Nanobody design against a Haemophilus phage tail protein

Target, a phage tail protein from Haemophilus: MKFHSAIRKEVLAFIAETVPNIKNFYNGIPNISNIESELPLICVHLDNAEVDPAAVGYQEWEADLNIGIFVPFDKSEEYLDEIASEVYEQLLTHQFNTILRKQAQRYEYDYDDDKVWVSSAISFRINYNFEAVNLYLRQLIEQGYTDV

Starting nanobody, numbered sequentially along the chain: QVQLVESGGGLVQAGGSLRLSCAASGRTSGVRAIGWFRQAPGKEREIVGAINLVTGDTYYADSVRGRVTISRDYAQNTVYLQMNSLKPEDTAVYYCAASSKAILFSLINGEVYAYWGQGTQVTVSS

The predicted pose of the binder on its target:
């Protein structure tokens, strides 16, 4: 859905500005034939989006906001942990225009069977609505942005 | 440590078109946005437009809206400014600039751009 892309873009832009030493950023899951040359990378993905059937007034949605962090396999786990801690600390305290509420949900580590990368994923359960996302998009258009 | 080189400037008749190029080299991995600016003689440098390299979103100043398009070539690490329906008041030196900032509301501010090209002259005759 269009407002999911707006949420992912706002989160991704914030991470790109606040977290140093990341080579590439992906809106969604990257589909790269040679991921090793793209590392370290961060992706933002939304999953398990649900509407609250008991909501009164404006329709409210929930989803999993996943921040995937991928680093070269030959780097230390400490290198991965330093990046993950910076991402987590920046996200924990920041109020996004497109997100009503966010709550830390899960941390996961994943190790590439082919020994190209090691990764972690930080997951937040987020609440959002169409009107808040539209307000953000209107503000960008009023500033002069196009194709938002 | 980032070098930017503009090209494609020149003399054009009013109503004509030009495409400017901004080629980036050096340590480009931290570049998050490219802005296009212009400065006419006796005037302050002003933003023409910008592209967010993280999100793909573009900005255009009101004075050029509908007449310019910013695009990029990932393979050549180059950003383009396509200008159409050129007017004599578009005569200026055009600069590309690079920023490490990625938040959209900040990219209209020239102060966030740390690296600047040498500029390319655009002259629009009546």
């Amino acid at each position: 859905m269009k407002f999911h892309s707006a949420i992912r873009k706002e989160v991704l832009a914030f991470i790109a500005e606040t977290v140093p030493n990341i080579k590439n950023f992906y809106n969604g899951i990257p589909n790269i034939s040679n991921i090793e040359s793209e590392l370290p990378l961060i992706c933002v993905h939304l999953d398990n989006a649900e509407v609250d059937p008991a909501a009164v007034g404006y329709q409210e949605w929930e989803a999993d906001l996943n921040i995937g962090i991928f680093v070269p396999f030959d780097k230390s786990e400490e290198y991965l942990d330093e990046i993950a801690s910076e991402v987590y600390e920046q996200l924990l305290t920041h109020q996004f225009n497109t997100i009503l509420r966010k709550q830390a949900q899960r941390y996961e580590y994943d190790y590439d069977d082919d020994k190209v990368w090691v990764s972690s994923a930080i997951s937040f359960r987020i609440n959002y609505n169409f009107e808040a996302v539209n307000l953000y998009l209107r503000q960008l258009i009023e500033q002069g942005y196009t194709d938002v | 440590q980032v070098q930017l080189v503009e090209s494609g400037g020149g003399l054009v008749q009013a109503g004509g078109s030009l495409r400017l190029s901004c080629a980036a080299s050096g340590r480009t991995s931290g570049v998050r946005a490219i802005g296009w600016f212009r400065q006419a003689p006796g005037k302050e440098r002003e933003i023409v437009g910008a592209i967010n390299l993280v999100t793909g979103d573009t900005y255009y100043a009101d004075s050029v809206r509908g007449r310019v398009t910013i695009s990029r070539d990932y393979a050549q690490n180059t950003v383009y400014l396509q200008m159409n329906s050129l007017k004599p008041e578009d005569t200026a030196v055009y600069y590309c600039a690079a920023s490490s900032k990625a938040i959209l509301f900040s990219l209209i501010n020239g102060e966030v751009y740390a690296y600047w090209g040498q500029g390319t002259q655009v002259t629009v005759s009546s």

All structures and binding effects here are predictions from computer-generated interfaces, not measurements.

Mutant 1. A102P and I103F alter neighbouring CDR3 residues. Ala102 rests on the target's Ala13, Ile103 on its Phe14 and Glu17, and both hydrogen-bond to Glu17 through their backbones. Should the pair be adopted, the target is predicted to be held far more weakly, so the starting design remains the parent. No reliable binding pose emerges. Proline lacks a backbone NH and phenylalanine needs more room, so either could disrupt the fit against this helix.

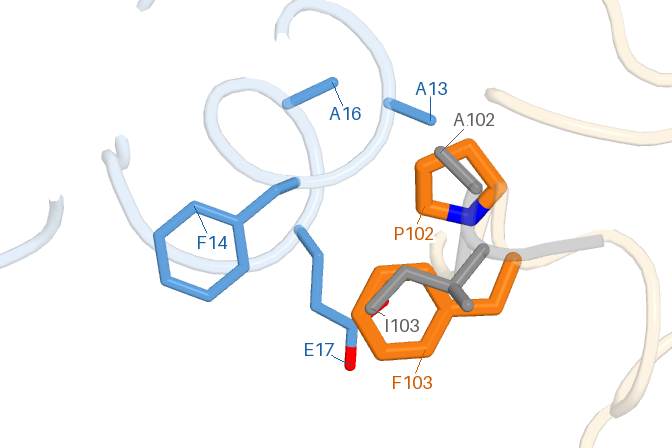
A102P and I103F beside target Ala13, Phe14, Ala16 and Glu17, with old side chains gray, new ones orange and target residues blue. The close-ups each come from a single predicted structure, whose polar contacts are dashed; a bond that most other predictions lack is treated as absent in the text.

Mutant 2. N52S shortens a CDR2 residue that has no consistent contact with the target. Predicted affinity is diminished versus the parent, which is kept. Ser52 makes no contact either, but the binder's Ile103 shifts from target Phe14 to Ala13, and its Asp57 packs against target Lys9. The effect is probably indirect.

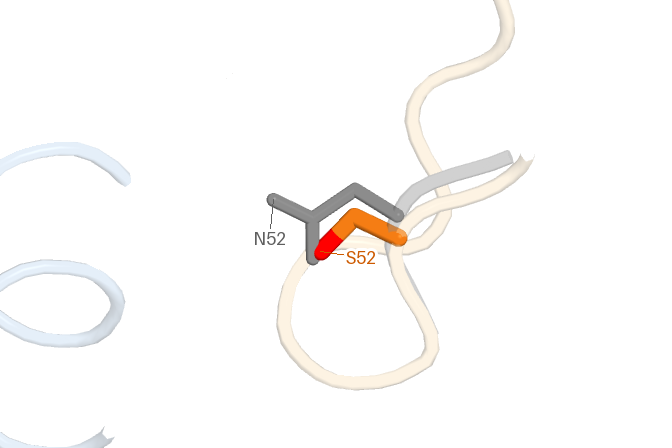
N52S, with no target residue near enough to draw.

Mutant 3. R32M replaces the CDR1 arginine that hydrogen-bonds to the backbone of target Ile22 and lies against Phe25. The mutation greatly weakens predicted binding and is dropped. The model cannot place this mutant with confidence. Methionine keeps a long, flexible chain but cannot donate a side-chain hydrogen bond, which suggests that packing alone is insufficient here.

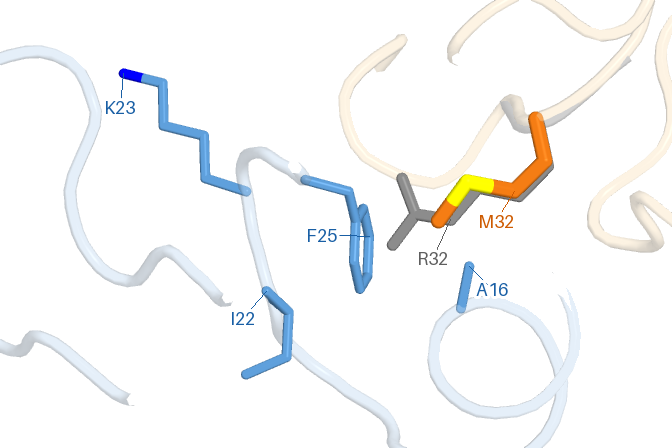
R32M laid onto the parent's pose, near target Ala16, Ile22, Lys23 and Phe25.

Mutant 4. F105I and L107G both shrink CDR3 side chains. Phe105 sits against the target's Tyr136, Gln139, Leu140 and Gln143, while Leu107 only grazes its Tyr145. With both in place, the expected hold on the target is much weaker, and the parent stands. No dependable pose is found. Isoleucine may cover that helical surface less well than a ring, and glycine may loosen the loop, but their effects cannot be separated.

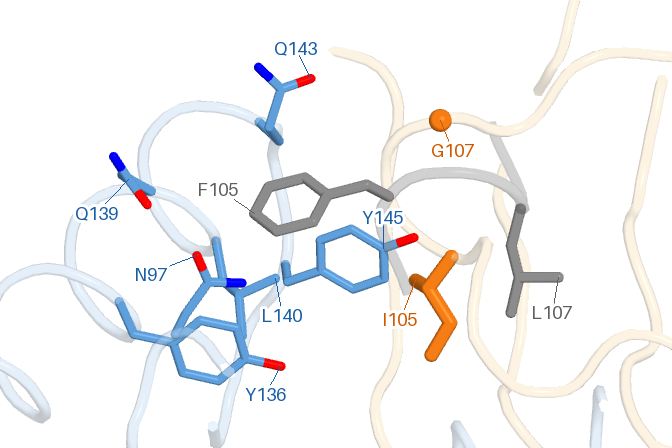
F105I and L107G overlaid on the parent's pose, with target Tyr136, Gln139, Leu140, Gln143 and Tyr145.

Mutant 5. Y59T removes a CDR2 ring that lies along target Gln143, Gly144 and Tyr145, and K101N removes a CDR3 salt bridge to target Glu17. Computed affinity falls far below the parent's, and neither mutation is kept. The binding pose becomes uncertain. The lost aromatic surface, the lost charge or both could be responsible.

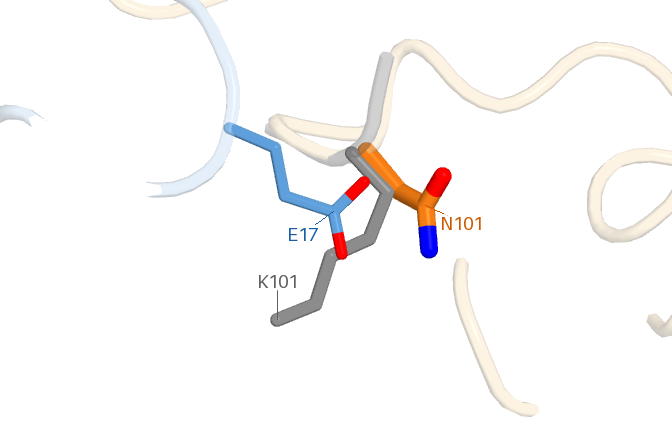
K101N superimposed on the parent's pose, beside target Glu17.

Mutant 6. L107S changes only the CDR3 leucine that brushes target Tyr145. It sharply weakens predicted binding and is set aside. No convincing pose remains, which is more damage than so light a contact explains. Leucine may instead support the shape of the loop.

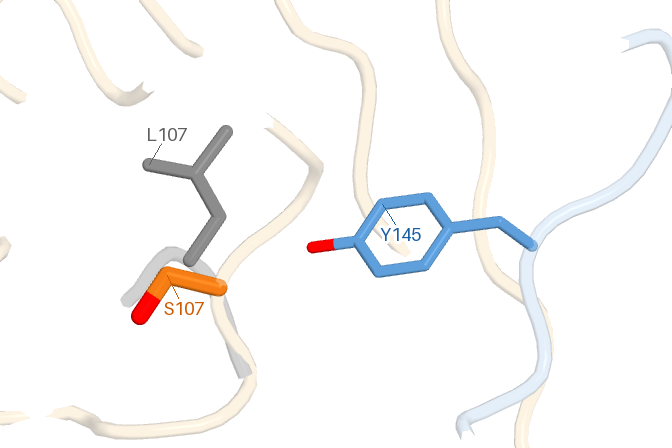
L107S placed on the parent's pose, near target Tyr145.

Mutant 7. Y59F takes the hydroxyl off the ring lying along target Gln143, Gly144 and Tyr145. L104I changes the branching of a CDR3 residue that packs against target Leu140 and Tyr145 and hydrogen-bonds to Tyr145 through its backbone. If the pair is adopted, the target is expected to be held more weakly, so the parent is unchanged. Both new residues keep all those partners, and the contacts do not explain the loss. Finer details of shape or polarity may matter.

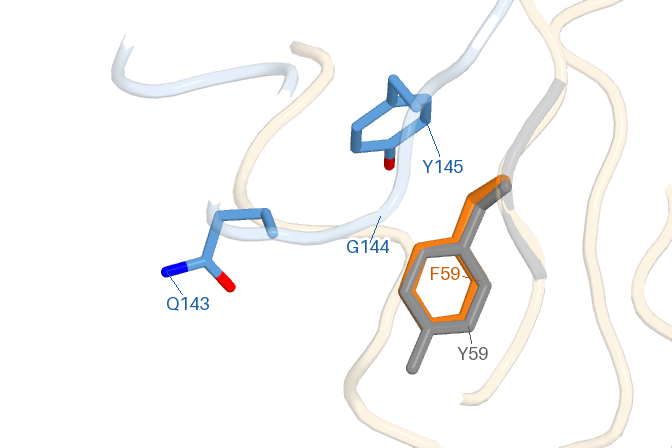
Y59F against target Gln143, Gly144 and Tyr145.

Mutant 8. S106E and V112I both enlarge CDR3 residues. Ser106 is at the fringe of target Glu17, and Val112 has no regular target contact. Predicted affinity improves, and this mutant becomes the parent. Ile112 stays off the target, while Glu106 brings a negative charge close to Glu17, which would normally be unfavorable. The contacts do not account for the gain, and neither mutation can be credited alone.

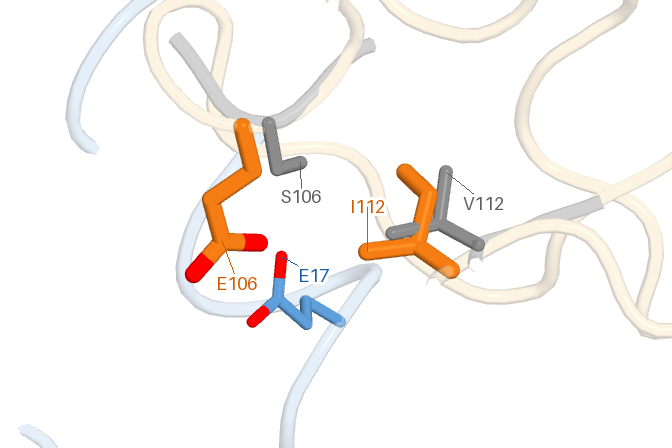
S106E and V112I, with target Glu17.

Mutant 9. A102Y puts a large ring in place of the alanine that rests on target Ala13 and bonds to Glu17 through its backbone. It severely weakens computed binding and is not carried forward. The model finds no trustworthy pose. The loop probably runs too close to the target helix to accommodate tyrosine. Proline in mutant 1, though not tested alone, is also consistent with a tightly constrained site.

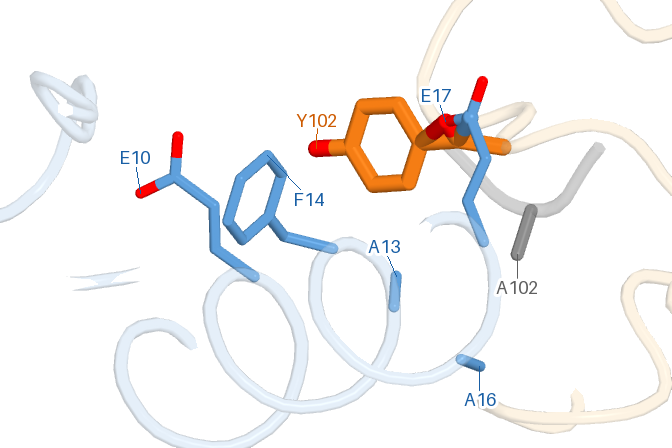
A102Y beside target Glu10, Ala13, Phe14, Ala16 and Glu17.

Mutant 10. R32G and L104A cut back side chains in CDR1 and CDR3. In the current parent, Arg32 hydrogen-bonds to the backbones of target Ala16 and Ile22 and lies on Phe25, while Leu104 packs against target Leu140 and Tyr145. Should both be adopted, the predicted hold is far weaker, so the parent stays. No pose is well supported. Glycine, like methionine earlier, cannot supply arginine's hydrogen bonds, and alanine probably leaves a hydrophobic gap. The share of each is unknown.

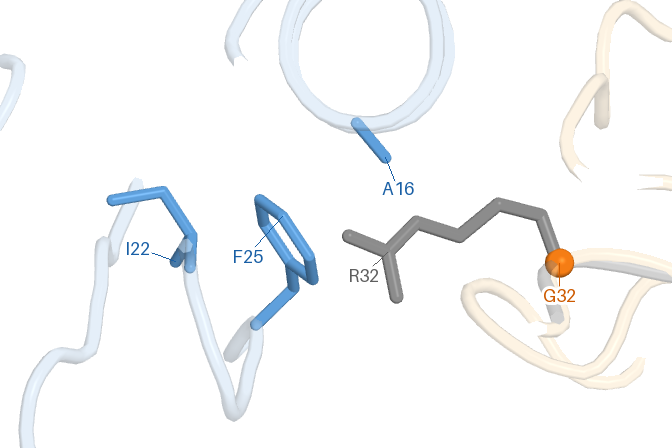
R32G laid onto the parent's pose, near target Ala16, Ile22 and Phe25.

Mutant 11. S99T adds a methyl group to a CDR3 residue with no lasting target contact. Modelled affinity rises above the parent's, and the mutation is carried forward. Thr99 also stays off the target, but the binder's Phe105 trades its packing against target Gln143 for a backbone hydrogen bond to it. The branched threonine may settle the loop in a more favorable position.

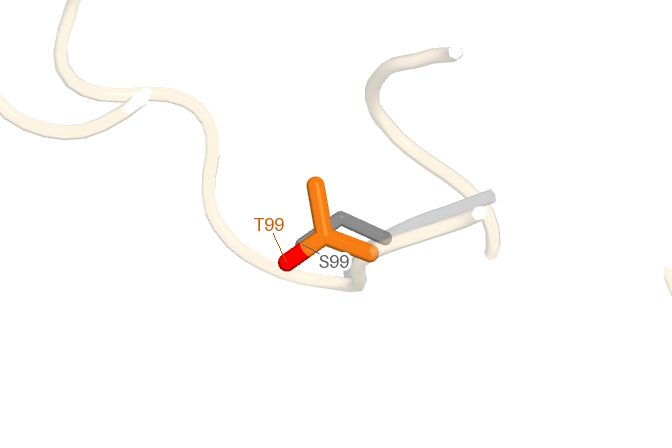
S99T, with no target residue close enough to show.

Mutant 12. D57Q neutralizes a CDR2 aspartate that forms a salt bridge with target Lys9 and touches Tyr145. E106D shortens the acidic side chain near target Glu17. Together they weaken predicted binding, and the parent is retained. Gln57 merely packs against Lys9, Asp106 has no stable target contact, and the binder's Phe105 regains its packing on Gln143. Losing the salt bridge is a plausible cause, though E106D may contribute.

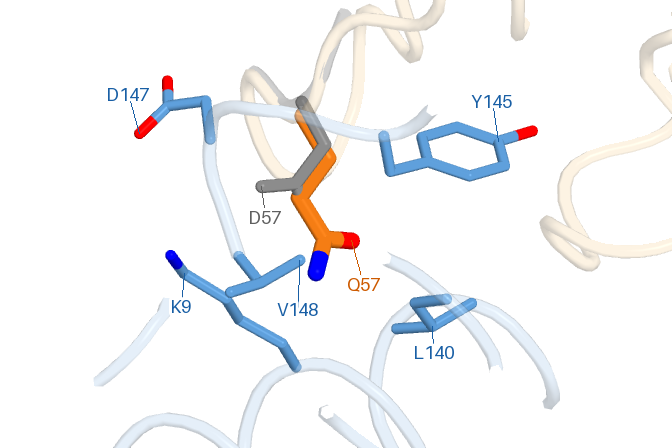
D57Q among target Lys9, Leu140, Tyr145, Asp147 and Val148.

Mutant 13. S29D adds a charge at a CDR1 position that skims target Ile22, and N52S again shortens the CDR2 asparagine that lacks a steady contact. With this pair, the target is predicted to be held more tightly, making it the new parent. Asp29 still only skims Ile22 and Ser52 stays off the target, but the binder's Ala102 now also packs against target Ala16 and Glu17, perhaps reflecting a closer seating of CDR3. N52S alone was unfavorable in the starting design, so either S29D outweighs it or its effect depends on the other mutations now present.

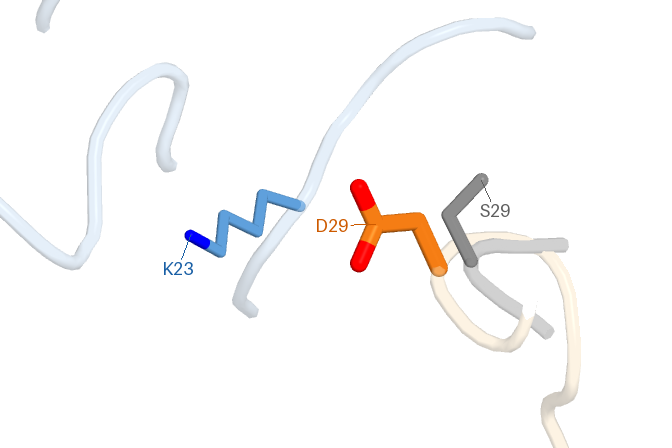
S29D near target Lys23.

Mutant 14. L107F puts an aromatic ring in place of the leucine at the edge of target Tyr145. Expected affinity is lower than the parent's, and the mutation is dropped. Phe107 touches Tyr145 just as lightly, while the binder's Ile103 picks up target Ala13. The extra bulk may nudge the loop without adding useful packing of its own.

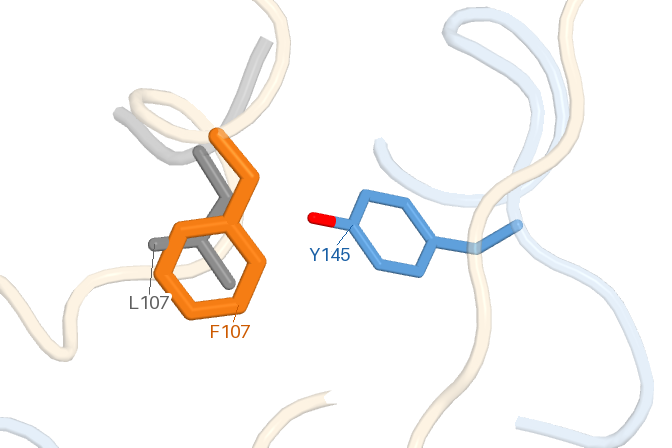
L107F beside target Tyr145.

Mutant 15. L107M gives the same lightly touching position an unbranched hydrophobic chain. It greatly weakens predicted binding, and the parent stands. Met107 does pack against target Tyr145, but the binder's Asp57 loses its contact with that residue, and Ile103 again picks up target Ala13. Since serine and phenylalanine also fare worse, leucine's particular shape seems to matter more than hydrophobicity or direct contact.

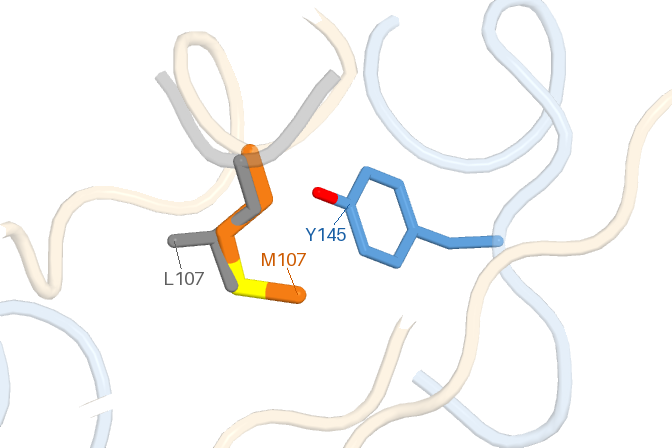
L107M beside target Tyr145.

The best design is mutant 13, which carries S29D, N52S, S99T, S106E and V112I. It has a confidently modelled interface and is predicted to bind far better than the starting nanobody.

Final sequence: QVQLVESGGGLVQAGGSLRLSCAASGRTDGVRAIGWFRQAPGKEREIVGAISLVTGDTYYADSVRGRVTISRDYAQNTVYLQMNSLKPEDTAVYYCAATSKAILFELINGEIYAYWGQGTQVTVSS

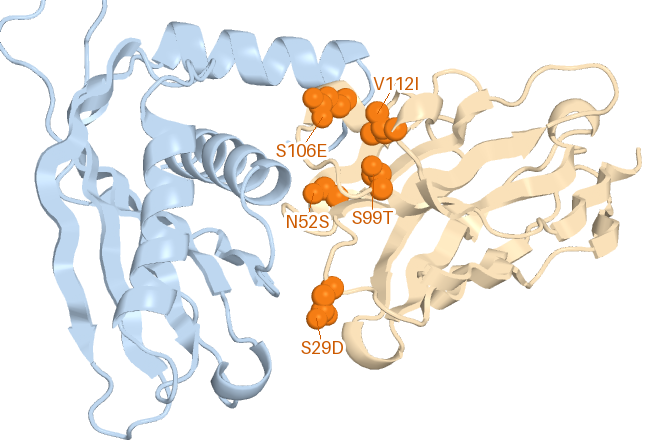
The final complex, with the target pale blue, the binder pale orange and side chains that differ from the start as orange spheres.

Against the target's N-terminal helix and the residues after it, the predictions favor Arg32 on the binder, which bonds to the Ala16 and Ile22 backbones and covers Phe25 alongside Val54. They also favor a small residue at 102, where the backbones of Ala102 and Ile103 bond to target Glu17. An acid at 57, facing target Lys9, appears useful, although it was changed only as part of a pair.

Near the target's C-terminus, the favored binder presents Leu104 to Leu140 and Tyr145, Phe105 to Tyr136, Gln139 and Leu140, and Tyr59 to the stretch from Gln143 to Tyr145. The evidence for these side chains also comes from paired mutations. The binder's Thr58 and Tyr60, never varied, make backbone hydrogen bonds with target Thr146 and Gly144, respectively.

The predictions argue against bulk at 102, removing Arg32, trimming the large interface side chains, or replacing Leu107 despite its light contact. Every predicted gain comes from positions that touch the target little or not at all, so the favored course is to preserve the central contacts and vary the loop residues around them.